Minibinder variants against an archaeal fibrillarin-like methyltransferase

The binder covers a surface made of a helix, the exposed edge of a neighbouring strand and a partly helical loop, where hydrophobic side chains lie among charged ones. The target is the fibrillarin-like rRNA/tRNA 2'-O-methyltransferase of Methanothermobacter thermautotrophicus. All structures and binding effects here are computed, not measured.

Target sequence: MYAVKEVKGMDGVFIMNNSLLTINPNPGVKVYGERIIDWGGREYRVWDPRRSKLAAAILNGLRGFSLNSDSRVLYLGASAGTTASHISDIVTDGRVYCIEFSPRMMRELLGVCESRKNMAPLLEDASRPLSYLRMVEAADLVYCDVAQPDQTRLFIENMDCFLKRDGYGLIMIKARSIDVTRSPRKIFREEVGKLESSGFRIIDQVGLNPYEKDHMAVLVKRDV

Starting binder, 63 residues: MFKIRYKINEEFLKKHPEEFKKSTEEAIKRLKEIVKSEDLSKKERRFFKALLNQQLKFLKKVQ

Computed backbone of the complex, before any changes:
């Protein structure tokens, strides 16, 4: 029988027998059909790495990433809110600004946000950060999961607009959304190069196998 | 319904009131079209109406 332990350096993130967990703010309620675990008088949601690239990256050893309970997060490409709901579990006194352009996805996202007062859904285009500058705080984390050919450029532009000087940027690069003909390794090297040439330093990078093929998580900070 | 208040970037409003207005009007236009959609449930329509009403409040701050 395995104990639940908080992941060192990741307040609000827990692990039990290689399963990531976050504390359930709504006891008995699931967001995407995830498992619920009772341990030590507390209820946890299993953070499924097959449904969340952030969970996959953490399980694959992403280092230097942390949030605290009052962090402000700008989430680009929130979709139905799966990963954002786990971030919401972590940043209990903070806020998650969920950028989603699809009205269809926004319908599902709004259902998640209804019971989570620290989630702020914005029906906006992540490629146009100036259009929501009026509504978003400076961010401790800019998280990008938008599968587009210019994903790294829009990530950089959003960090330029919103990222605090001491904040983190985290992008989930999908090689096949950029180029279907070139090797993923070469694509990743070029995208990392764009980040470095744009004033960001690489803190860590991890592949997402076996959870996602031809994906890489890249963690950055502003280059001082 | 939504308990979360969106924070207005007051510095942006002061420095760039026309861009604030333009962005707010664009959001209102998109949300009005969604609210009219026939395939929304009653609950979903209420959600989008709440978003629309919030943008209408923002527009008043710049008019």

Mutations are always in the binder. Each round is built on and compared with the running best, initially the starting design.

In round 1, introducing Y6F/N9P sharply lowers predicted affinity. In the binder's opening loop, Y6 and N9 originally hydrogen-bond to the target backbone at P121, L133 and R134. The variant cannot be placed reliably, so its contacts are unknown. Phenylalanine lacks the hydroxyl and proline cannot donate hydrogen bonds, which may loosen the loop, but this round does not separate their effects.

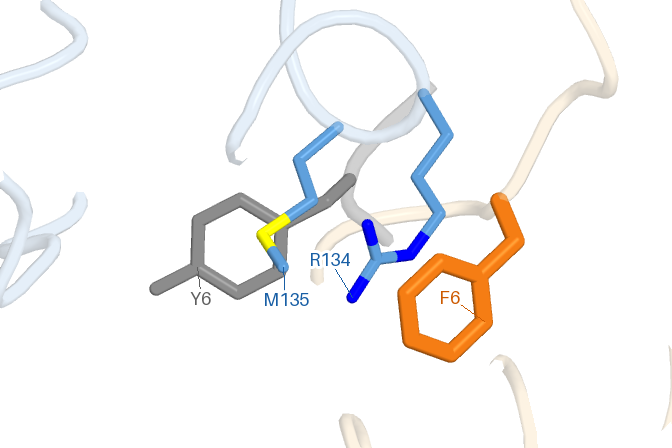
Y6F near target R134 and M135, with the old binder laid onto the new pose, the old side chain gray, the new one orange and target residues blue. In every panel, a dashed line is a polar contact in that particular model; a bond that most other predictions lack is treated as absent in the text.

In round 2's R30K/F47L variant, predicted recognition of the target is better. On binder helix 2, lysine keeps arginine's bonds to target E124 and the L123 backbone. On helix 3, leucine still rests against target L110 and E114 but leaves G111. A smaller side chain may fit that helix more easily, though either mutation could be responsible. Both carry forward.

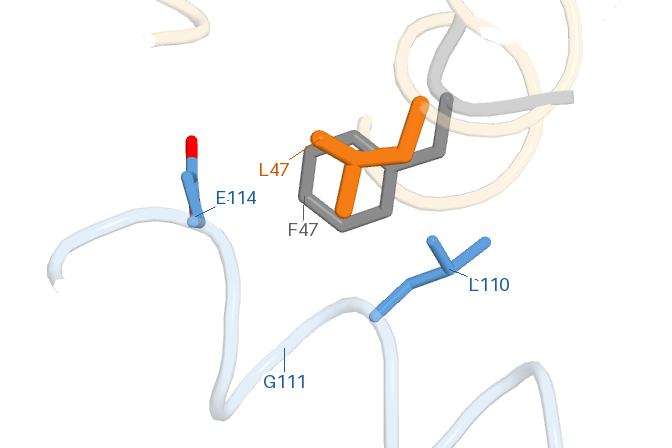
F47L beside target L110, G111 and E114.

Should the binder carry F20D/D39Q, as in round 3, its affinity is expected to fall steeply. Binder loop position 39 keeps its backbone bond to target R107. On helix 2, the F20 ring no longer covers target R134, and aspartate makes only a backbone hydrogen bond there. Lost nonpolar cover is a plausible cause.

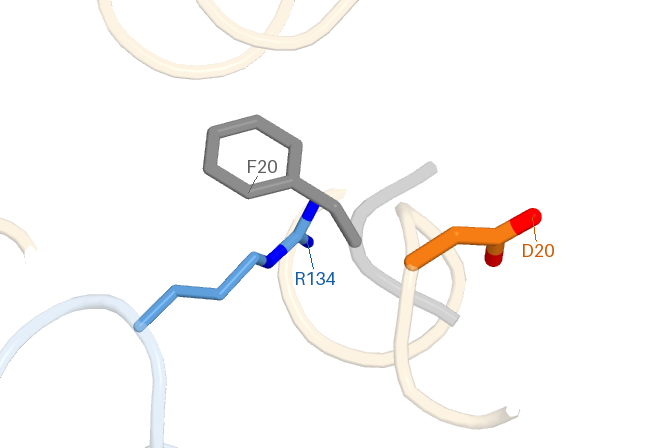
F20D beside target R134.

The call for S23I/D39E/L47K in round 4 is that predicted binding is about flat. Binder I23 touches target S131 and R134 as serine did, and E39 keeps the backbone bond to target R107. Binder K47 gains a salt bridge to target E114 while binder K43 loses its own, perhaps an even trade. The running best stays.

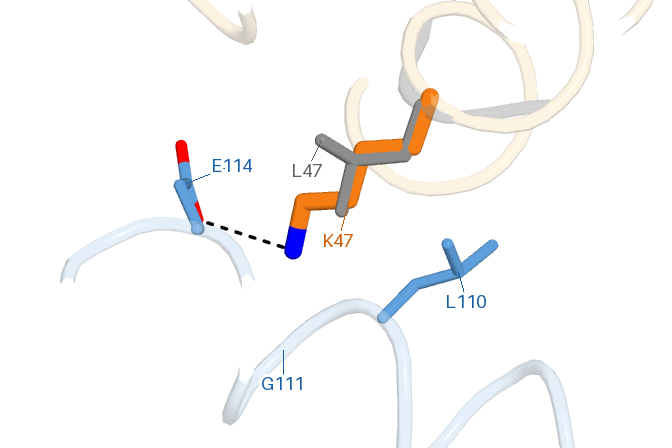
L47K beside target L110, G111 and E114.

On round 5's prediction, I4E/I34V/S37E would make binding stronger. Binder loop position 4 exchanges contact with target P121 for a backbone bond to target R95, while binder F2 settles against target L110 and P121. On helix 2, V34 still meets target P103, and the nearby binder loop residue E37 has no lasting partner. The gain may come from a reseated N-terminus, but no mutation is isolated. All three join the running best.

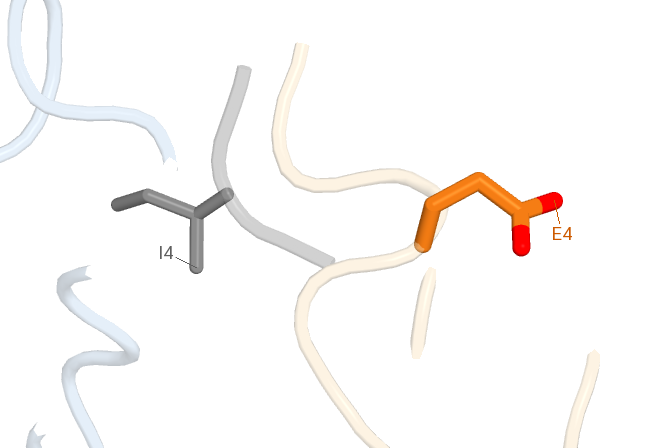
I4E with the old binder laid onto the new pose and no target residue near enough to draw.

For round 6's R5W/E44Q/L51T variant, modelled binding strength shrinks greatly. In the running best, binder R5 hydrogen-bonds to the backbone of target C113, E114, R116 and M119. On helix 3, E44 pairs with target R107 and L51 touches target L110. The mutations remove both charges and reduce hydrophobic bulk, but without a dependable model of the complex, the cause stays open.

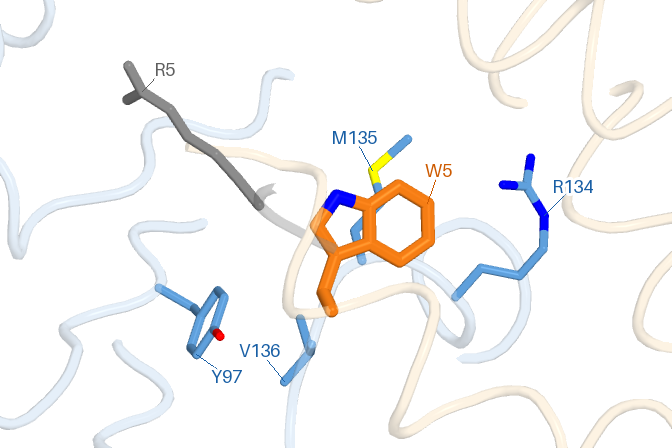
R5W near target Y97, R134, M135 and V136, with the old binder laid onto the new pose.

Introducing F12D/V34L/E44Q in round 7 lowers predicted affinity by a wide margin. On binder helix 1, F12 lies against target L133 and R134, whereas aspartate only grazes L133, and binder N9 loses its hydrogen bonds to that loop. Binder Q44 touches target R107 without the salt bridge, and binder L34 keeps contact with target P103. Losing the ring, the charge pair or both could explain the drop.

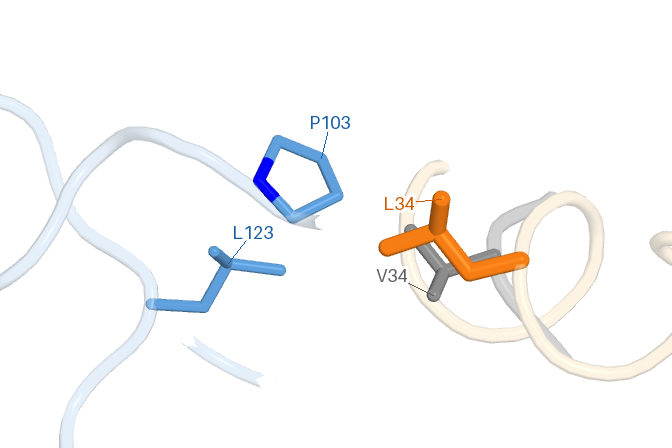
V34L beside target P103 and L123.

In round 8's R5K variant, modelled recognition is essentially intact. Lysine still reaches the backbone of target C113, R116 and M119, though not E114. Arginine's full set of hydrogen bonds therefore seems dispensable. The running best retains R5.

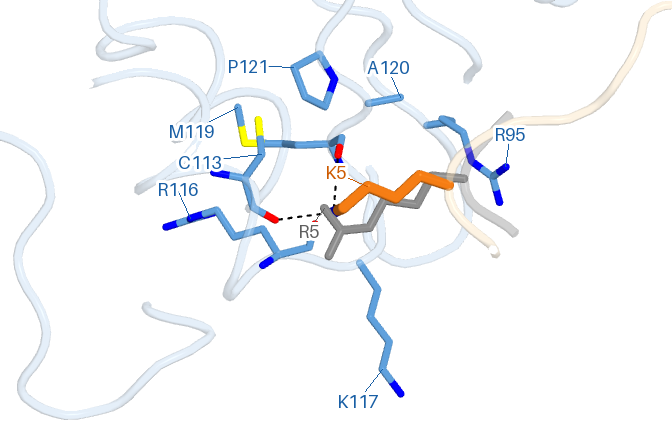
R5K among target R95, C113, R116, K117, M119, A120 and P121.

Should the binder carry F20E, tested in round 9, its predicted affinity will fall sharply. Glutamate still touches target R134 and even adds a salt bridge, yet binder Q55 and F58 lose contact with target M135. Together with F20D, this suggests that the arginine is better served by an aromatic face than by an opposite charge at this position.

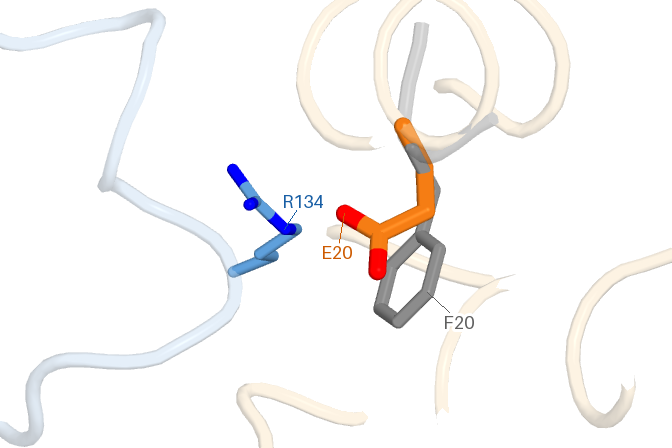
F20E beside target R134.

For L47H in round 10, the computed call is that binding is roughly flat. Histidine keeps leucine's contacts with target L110 and E114 and adds a hydrogen bond to E114. Polar bonds at a surface compete with water, which may be why this one brings so little. Binder L47 stays.

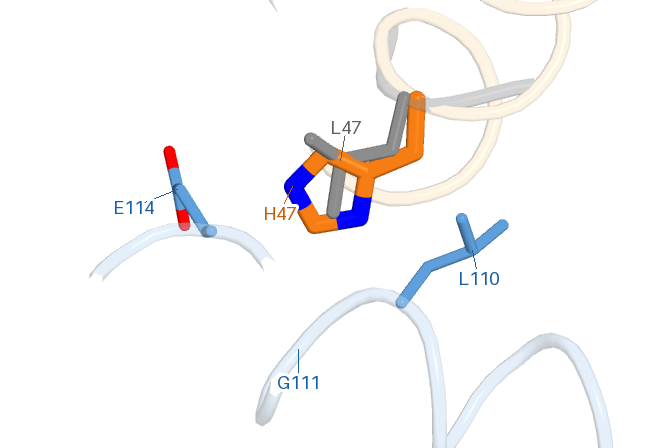
L47H beside target L110, G111 and E114.

On round 11's prediction, F58V would make binding slightly stronger. Near the end of binder helix 3, phenylalanine leans on target M135, while valine only brushes R134 and M135. Binder K7 gains a backbone-to-backbone bond with target M135, so removing bulk may let the opening loop settle closer. F58V carries forward.

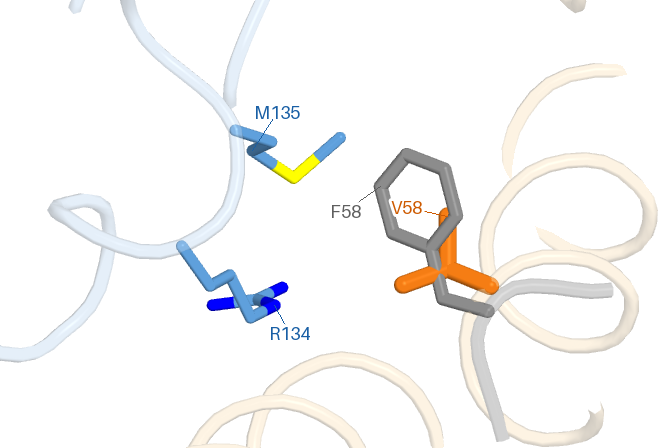
F58V beside target R134 and M135.

For round 12's Y6F/T24S variant, predicted binding strength persists. Binder F6 loses the hydrogen bond to target P121 but stays against A120, P121, L122 and M135 and also reaches Y97. On helix 2, S24 keeps threonine's hydrogen bond to target R134 without its packing. The tyrosine hydroxyl appears optional, pointing to N9P as the likelier problem in round 1. Neither mutation is kept.

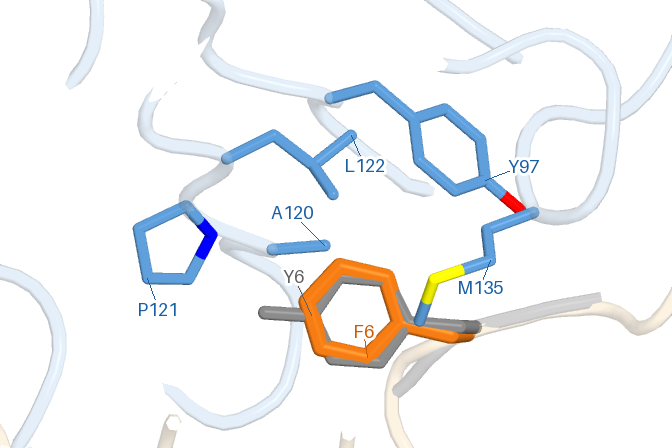
Y6F among target Y97, A120, P121, L122 and M135.

Introducing K3A/K7P/K30R in round 13 keeps predicted affinity about level. Binder position 3 has no stable target contact either way. Binder P7 gives up the backbone bond to target M135 but picks up Y97. Binder R30 trades bonds to target L123 and E124 for a bond to the F101 backbone and contact with F101 and L123. These exchanges may cancel, and none is kept.

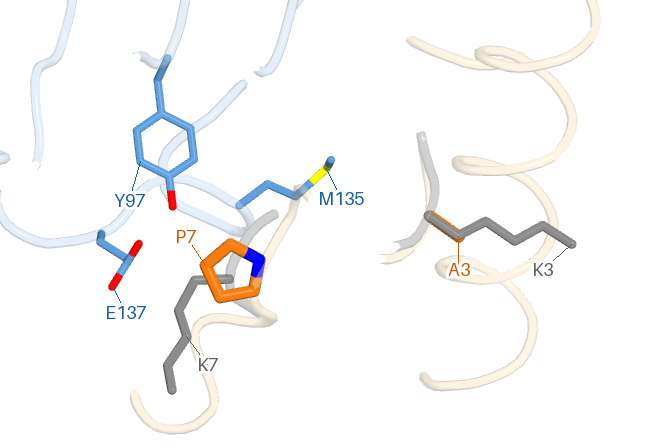
K7P and K3A with target Y97, M135 and E137.

In round 14's R5Y variant, recognition is predicted to be about unchanged. Tyrosine hydrogen-bonds to the backbone of target C113 and E114, and lies against R116 and M119 where arginine bonded to them. Broader packing may make up for the lost bonds. Binder R5 remains.

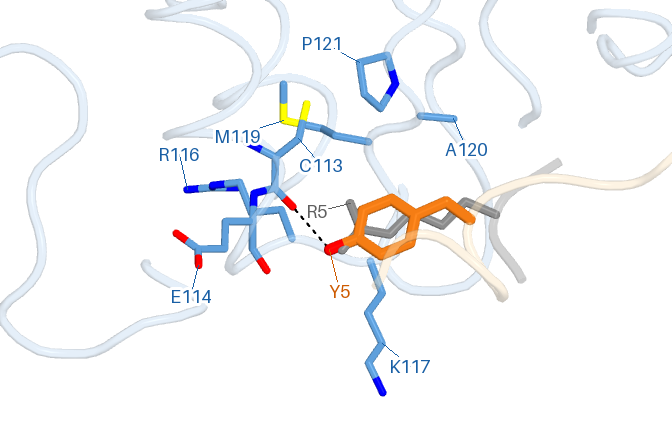
R5Y among target C113, E114, R116, K117, M119, A120 and P121.

Should the binder carry round 15's S23I/A27K, its affinity is expected to hold steady. Binder I23 again preserves serine's contacts. Further along helix 2, A27 hardly reaches the target, whereas K27 bonds to target E124 and the L123 backbone. Binder K30 loses those same bonds, so one lysine apparently just replaces another. The running best is unchanged.

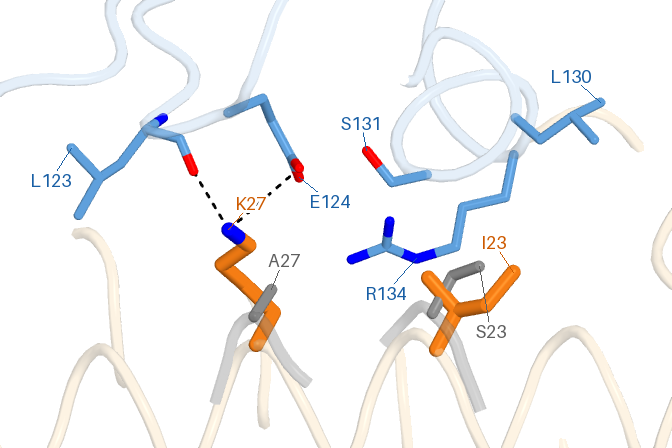
S23I and A27K with target L123, E124, L130, S131 and R134.

The call for T24Q/K30F/L40D in round 16 is that predicted binding is far down. Binder Q24 leaves target R134 for the backbone of L130 and S131. Binder F30 touches target F101 and L123 but cannot make lysine's polar bonds. Binder loop residue D40 loses leucine's contact with target R107. Any of these losses could contribute.

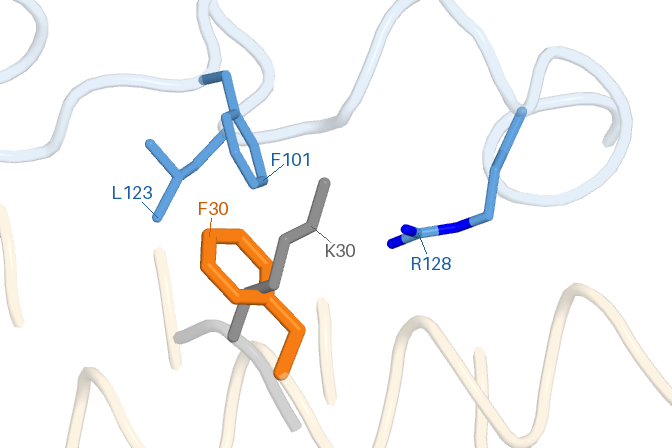
K30F near target F101, L123 and R128, with the old binder laid onto the new pose.

On round 17's prediction, K7H would make binding little different. Histidine keeps the backbone bond to target M135 and the contact with E137, and adds V136. As with proline here, lysine's charge appears unnecessary. The mutation is not kept.

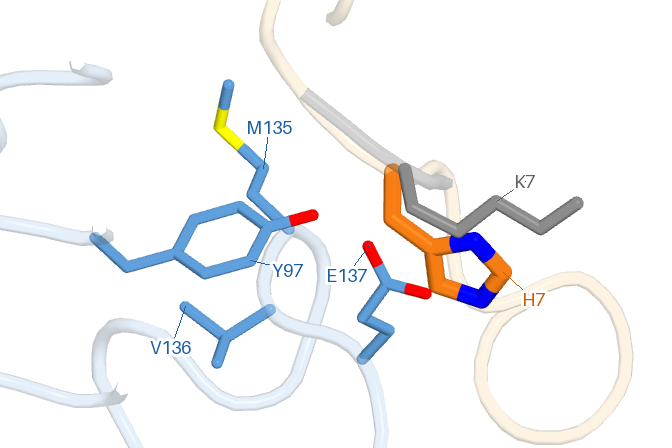
K7H beside target Y97, M135, V136 and E137.

The best design overall comes from round 11 and carries I4E/R30K/I34V/S37E/F47L/F58V. It is predicted to bind far better than the start, with a confidently modelled interface.

Its sequence: MFKERYKINEEFLKKHPEEFKKSTEEAIKKLKEVVKEEDLSKKERRLFKALLNQQLKVLKKVQ

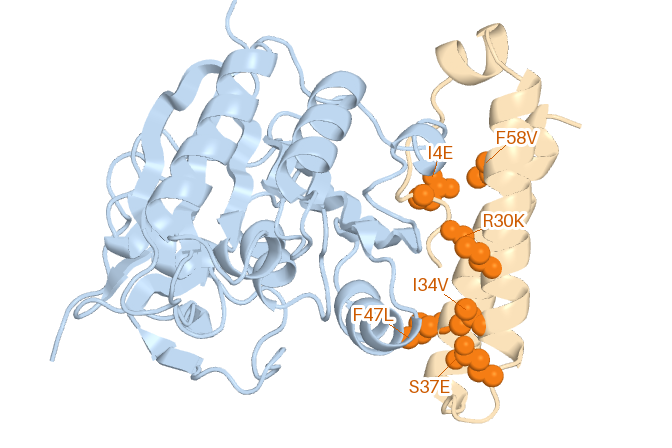
The final complex, with the target pale blue, the binder pale orange and side chains that differ from the start as orange spheres.

The predictions favor a binder that surrounds target R134 with aromatic rings at binder positions 12 and 20 and hydrogen-bonding side chains at 9, 24 and 55. The evidence is firmest for F20, where a single mutation isolates the effect. Along the target strand around P121, they favor an aromatic ring at binder position 6 and a long hydrogen-bond donor at 5, where arginine, lysine and tyrosine all serve. Lysine or arginine suits binder position 30, near target L123.

Against the target helix, the best model places binder L40, E44 and F48 around target R107, and binder L47 against target L110, with lysine or histidine also tolerated at 47. Valine is slightly preferred to phenylalanine at binder position 58. The predictions argue against acidic residues at binder position 20 and, less certainly because other mutations came with them, against aspartate at 12 or 40, proline at 9 and loss of the charge at 44. They show no gain from new salt bridges that merely displace existing ones.